The binder covers a patch of strands and loops on a DUF3581 domain-containing protein from Salinivibrio, where methionine, leucine and valine side chains lie among charged residues. Every structure and outcome here is computed rather than measured, so experiments could tell a different story.

Target: MKLEHYYTEQDGKLIFTRQQASDFAKRIAGDFNPIHDTDASRFCVPGDLLLSILLAKTGISEQIEIQFNGMISANTPLSIIETDDGVTVVDDNQKLYLTMTRHGQTRHDKALATEIAEHYVQFSGKNFPHIMVPLMREQQMMINTERPLVMYEKMSLAFDDLSINSADVALSDSVMQVSGKRGKVDLAFDFIVDGRRVGHGCKTMVASGLRPYCEEAIQNLVERFNARKQAYCATPATE

Starting minibinder: SDDEEEIISIAIKLFLFYINGPDYFKNEEDKQKAIKFLKENGVDDAEYLLNNFDDYSDSHPSVEILEDLLDEYLIDLQM

Backbone model:
């Protein structure tokens, strides 16, 4: 991917337009969540877009932990603050959006970082419906299919070997835990090169407003998601 | 606006508290902002709620108000 197409730098600050963030979600991640439509009332920049840029700009360490601390609005100037302890992303009011901690050796290779980020983002964008629907069916609880409340909380990466040029990403385990109307989803994944695991990670999403599982409501949501994906893919790509 | 962005920031922290439990708030300033926000919105026992959340049932009126506030301010999050 050409990551530079999905953000703007101005006066040393990172800025996302609605179009840049929407195009990343749809073209790179395959994520057709309406929150990433350019006309969404509650537009949100994908956390994976900011993650991708941080890896490209600050490198890949053997162990990385990321907390998503806030929802990124379009056109908000962001500062990337790198210290010995890690990386934070803040706005001009010092509101915190992302915290990254790092351990071990760091490889500063933009090409590698871009490859890893693209494969991760393509994995992460496919979580719904393929991974999420079976988890909800097993728990007999589901998100609100009309007004979902699901948030990307945190993720971690660990590499046994960074002497690589790329890696595929594959799900290794998935768990949903339900308490009342609350849900927590942990997705474990592996980094794979030529059939060998070279690293692993975990993605945590949190949900509220859970209700008893209804197959008809879930199938309607899945159908709407697939229709949006099909309509987007049928539209000629812009140059 | 700045006020709307601050309310959303408080709501995100309350959501993470709602999921992770009473020891979630890392600093007292954030906790006091959350208490004020909850009290202003009809949760009179906000401080007790934040300190003793594990004691509350899902049907408790204060928990239901919290859930309604999260829905009001944090709809359509990323998946």

The binder's first helix lays Ile12, Phe15 and Leu16 against the target's Met151, while its C-terminal tail runs past the target's Arg147 and Pro148. This design is the current lead at the outset, and each variant is made from, and compared with, the lead of the moment.

I19M+L77I changes Ile19 in the first helix, which rests on target Arg182 and Val206, and Leu77 in the tail, which touches target Met71 and Met151. The predicted effect is positive, and both edits are kept. Met19 has the same partners, while Ile77 stays on Met71 and forms a main-chain hydrogen bond with target Val150. A beta-branched residue may favor an extended tail, though either edit could account for the gain.

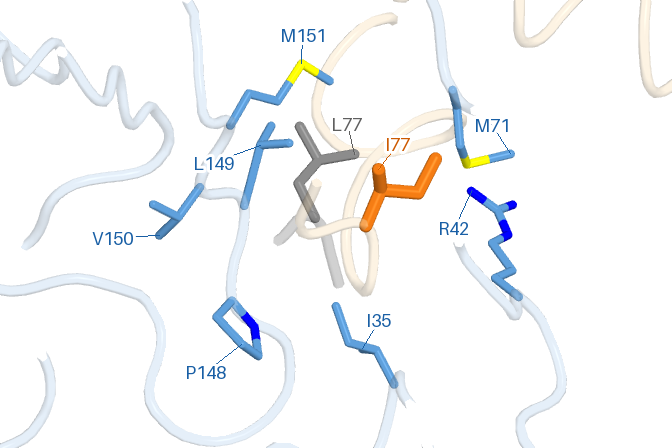
L77I, with the old side chain gray, the new one orange, and target residues including Met71, Val150 and Met151 blue. Here and below, any dashes link polar atoms that lie close in one sampled model; the text counts only contacts that most of the models share.

E5R reverses the charge of a first-helix glutamate that only grazes target Ser73. The variant ranks lower and is dropped. Arg5 merely brushes target Thr76, Asp91 and Tyr97, so the contacts do not explain the loss.

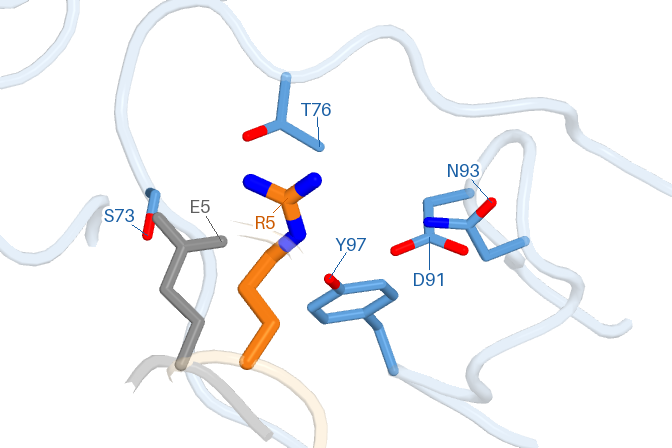
E5R beside target Ser73, Thr76, Asp91 and Tyr97.

Farther along that helix, N20E replaces an asparagine hydrogen-bonded to target Glu153 and Lys184. Predicted affinity is lower, so Asn20 stays. The glutamate loses those bonds and puts a negative charge near Glu153. A neutral amide, able to both donate and accept, probably suits this mixed pair of charges better.

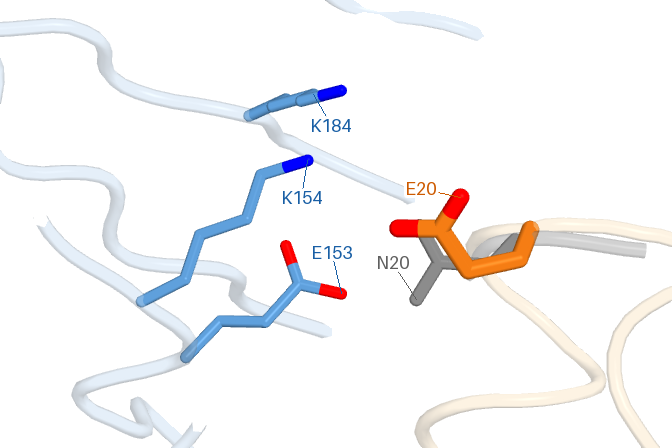
N20E with target Glu153, Lys154 and Lys184.

D76F+M79F alters the tail, where Asp76 pairs its backbone with target Pro148 and Met79 lies against target Met151. The ranking is essentially unchanged, and the current lead stands. Phe76 keeps the backbone bond and touches target Ile35, while Phe79 meets target Cys44 and Tyr152 and bonds through its backbone to Lys203. These new contacts bring no evident net benefit.

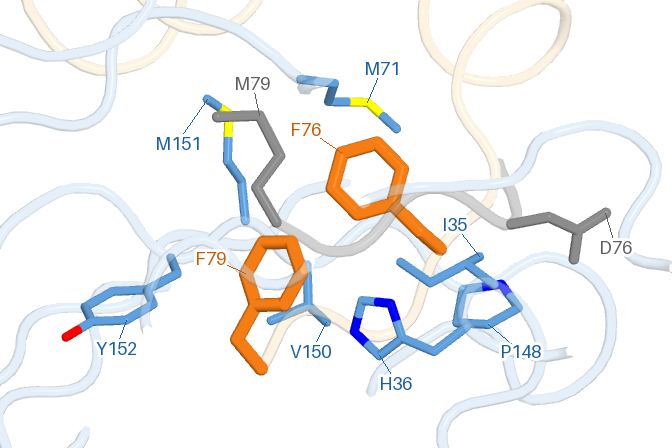
D76F+M79F near target Ile35, Pro148, Met151 and Tyr152, with the old binder laid onto the new pose.

I75K+Q78F replaces the tail's Ile75, which leans on target Arg147, and Gln78, which only skims target residues such as Asn33, Pro148 and Val150. It comes out ahead in the prediction and becomes the current lead. Phe78 settles against target Asn33, Phe128, Ile143, Pro148 and Val150, while Lys75 stays on Arg147 and adds a backbone bond to target Arg42. Filling a largely hydrophobic pocket with a ring is a plausible reason, although this variant does not separate the edits.

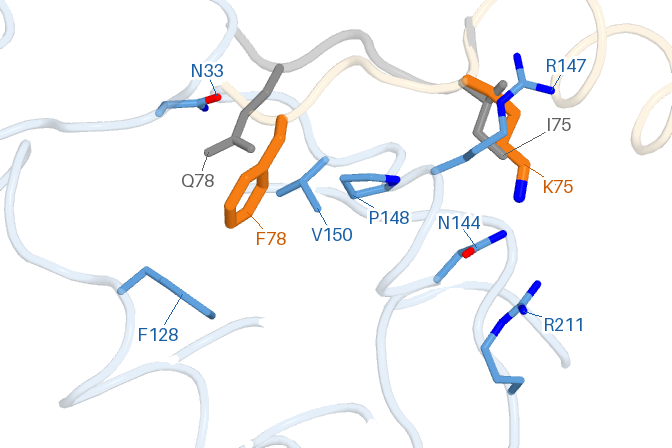
I75K+Q78F among target Asn33, Phe128, Arg147, Pro148 and Val150.

F78I exchanges the ring in that pocket for a branched aliphatic side chain. The predicted effect is negative, and Phe78 is retained. Ile78 reaches only target Val150, suggesting that hydrophobicity is not enough without the size to span the pocket.

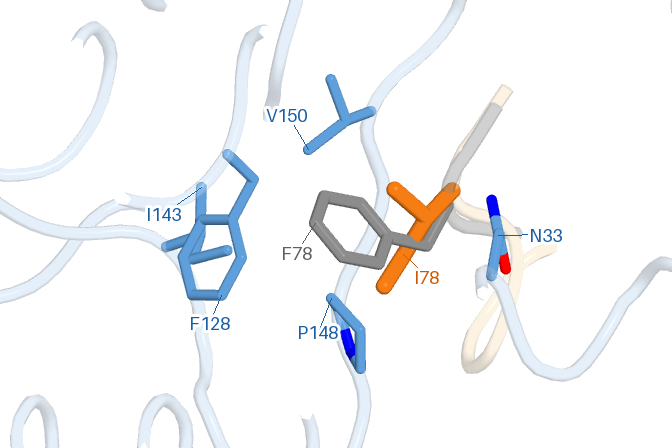
F78I with target Phe128, Ile143, Pro148 and Val150.

K75G removes the side chain lying against target Arg147. This variant ranks higher and is carried forward. Gly75 gives up that packing but preserves the backbone bond to target Arg42. Taking a positive charge away from the arginines may help, as may glycine's freedom to turn where the tail leaves the fourth helix.

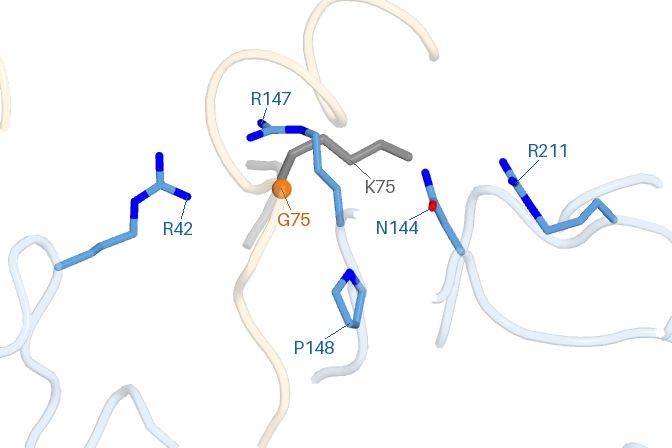
K75G near target Arg42, Arg147 and Pro148.

F78N puts a small amide in place of the ring, which now touches target Phe128, Ile143, Pro148 and Val150. It comes out behind in the prediction and is set aside. Asn78 contacts only target Asn33, and its backbone hydrogen bond there apparently cannot repay the lost hydrophobic burial.

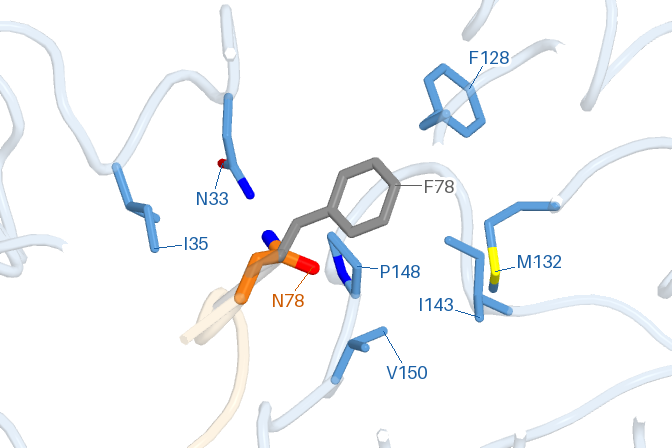
F78N with target Asn33, Phe128, Ile143 and Val150.

M79F, now made alone, changes the terminal residue, which in the current lead touches target Cys44 and pairs its backbone with Val150. Predicted affinity is about the same, and the edit is not kept. Phe79 trades those contacts for packing against target Met151 and Tyr152, seemingly an even exchange.

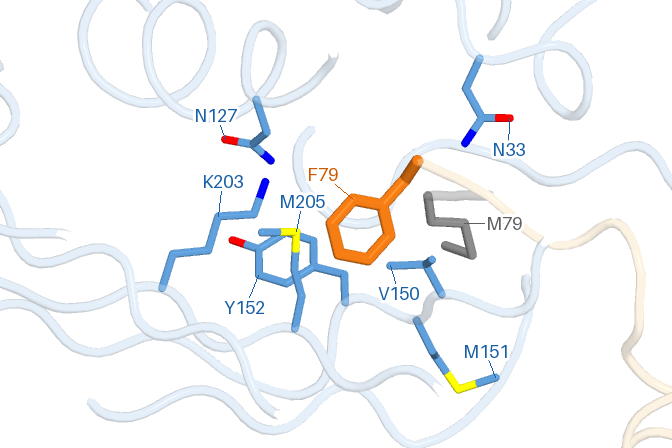
M79F beside target Val150, Met151 and Tyr152.

E5W+E6T replaces two first-helix glutamates: Glu5 lightly brushes target Ser73 and Lys95, and Glu6 has no consistent partner. The variant ranks far lower and is discarded. Trp5 reaches target Met71, Thr6 remains unengaged, and the binder's Met19 loses contacts it had with target Ala207 and Ser208. The bulky ring may shift the helix, or threonine may weaken it. Lost negative charge could also matter, as it might in E5R.

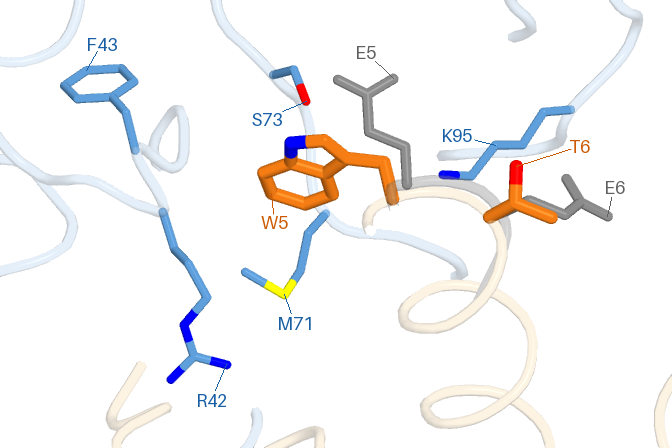
E5W+E6T near target Met71, Ser73 and Lys95.

F15K+I77Y changes Phe15, seated on target Leu149, Met151, Val206, Ala207 and Ser208, and Ile77, which now touches target Ile35, Arg42, Met71 and Met151. Predicted affinity is much lower, and neither edit survives. Lys15 hydrogen-bonds to the backbone of Leu149 and Val206 but no longer covers Ala207 or Ser208. Tyr77 keeps the main-chain pairing while losing Arg42 and Met151. Burying a charge on a nonpolar surface is a likely cost, but the tyrosine may contribute.

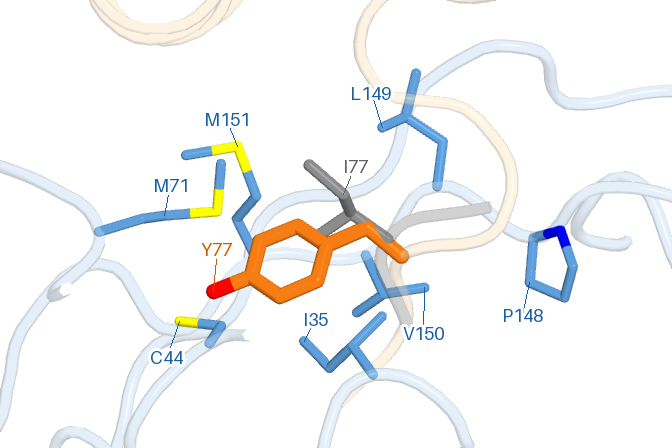
I77Y with target Ile35, Met71, Pro148, Val150 and Met151.

D71E+D76G alters two aspartates, in the fourth helix and the tail, that both form salt bridges with target Arg147. The predicted effect is roughly neutral, leaving the current lead in place. Both bridges go, but Glu71 pairs with target Arg211 and Gly76 still bonds to the backbone of target Pro148. Together with D76F+M79F, this suggests that position 76 works mainly through its main chain.

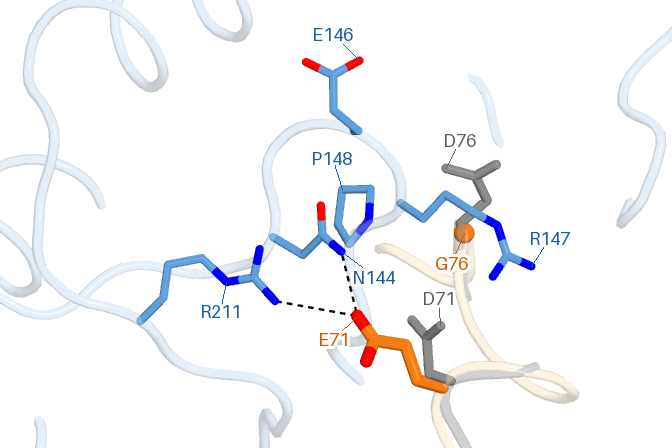
D71E+D76G beside target Arg147, Pro148 and Arg211.

M79Q swaps the terminal methionine, which rests on target Cys44, for a polar residue of similar length. It comes out ahead in the prediction and becomes the current lead. Gln79 keeps the pairing with target Val150, lies on Met151, and adds hydrogen bonds from its side chain to the backbone of Tyr152 and from its own backbone to Asn33. The binder's Phe78 also reaches target Leu221. The amide probably secures the tail's end in a way that neither methionine nor phenylalanine can.

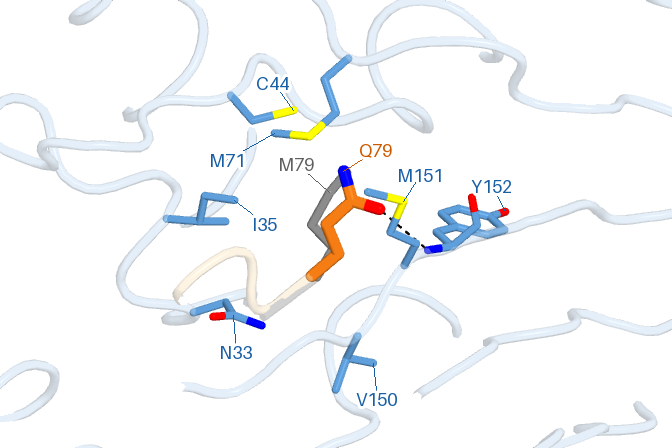
M79Q with target Asn33, Val150, Met151 and Tyr152.

M19L+D71E changes Met19, lying across target Arg182, Val206 and Ala207, and Asp71, salt-bridged to target Arg147. The predicted effect is strongly negative, and both edits are dropped. Leu19 loses Ala207, Glu71 retains only its backbone bond to Arg147, and the binder's Leu74 and Ile77 come off target Met151. Since D71E is tolerated alongside D76G, suspicion falls on leucine's shorter, branched shape. However, Glu71 finds no replacement salt bridge here, so the cause remains open.

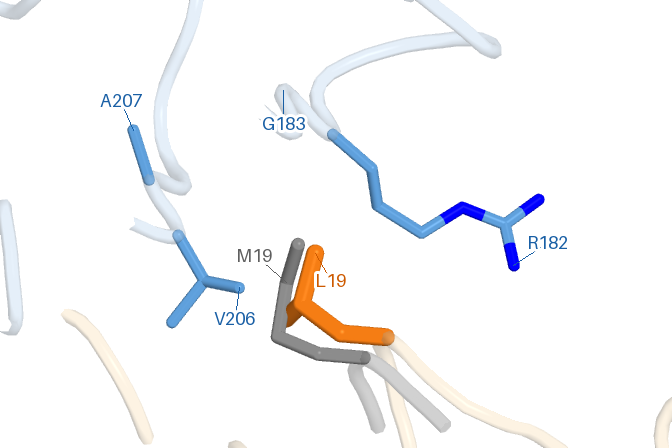
M19L against target Arg182, Gly183, Val206 and Ala207.

F78Y adds a hydroxyl to the ring held by target Phe128, Ile143, Pro148, Val150 and Leu221. The variant ranks lower, so phenylalanine stays. Tyr78 gains contact with target Asn33 but loses Ile143 and Leu221, as though the nonpolar end of the pocket cannot accommodate the hydroxyl.

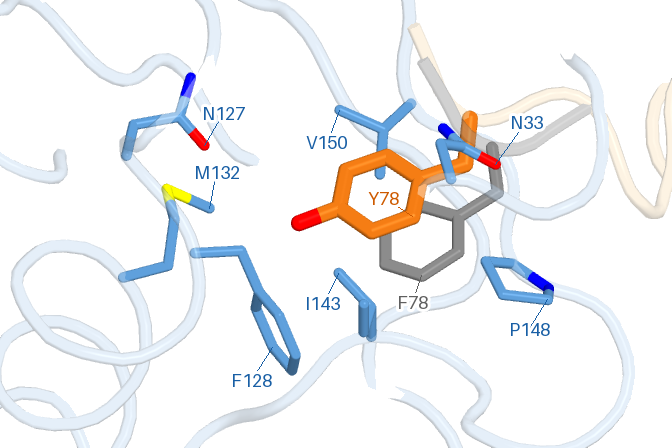
F78Y among target Asn33, Phe128, Ile143, Pro148 and Val150.

The best design overall carries I19M+I75G+L77I+Q78F+M79Q. It ranks far higher than the start, and its interface is predicted with confidence.

Final minibinder: SDDEEEIISIAIKLFLFYMNGPDYFKNEEDKQKAIKFLKENGVDDAEYLLNNFDDYSDSHPSVEILEDLLDEYLGDIFQ

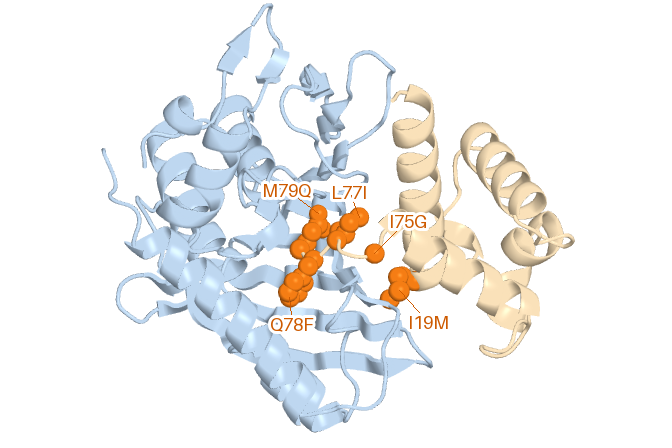
The whole final complex, with the target pale blue, the binder pale orange, and side chains that differ from the start as orange spheres.

The predictions favor a binder that holds this target with both a helix and an extended tail. On the helix, they favor hydrophobic residues at 12 and 15, with Phe15 spanning the target surface from Leu149 and Met151 to Ser208. Methionine appears to suit position 19, over target Arg182 and Val206, and a neutral amide suits 20, next to target Glu153 and Lys184. Around these, the binder's Asp58, Glu67 and Asp71 form modelled salt bridges with target Arg182, Lys181 and Arg147, though none is tested alone.

In the tail, the predictions favor a backbone paired with target Pro148 and Val150, with glycine at 75, isoleucine at 77, phenylalanine in the pocket at 78 and a hydrogen-bonding glutamine at 79. The side chain at 76 seems to matter less. They argue against an acid at 20, arginine at 5, and a smaller or more polar residue at 78. On the less certain evidence of paired edits, they also discourage a charge at 15, leucine at 19, and replacing the glutamates at 5 and 6 together.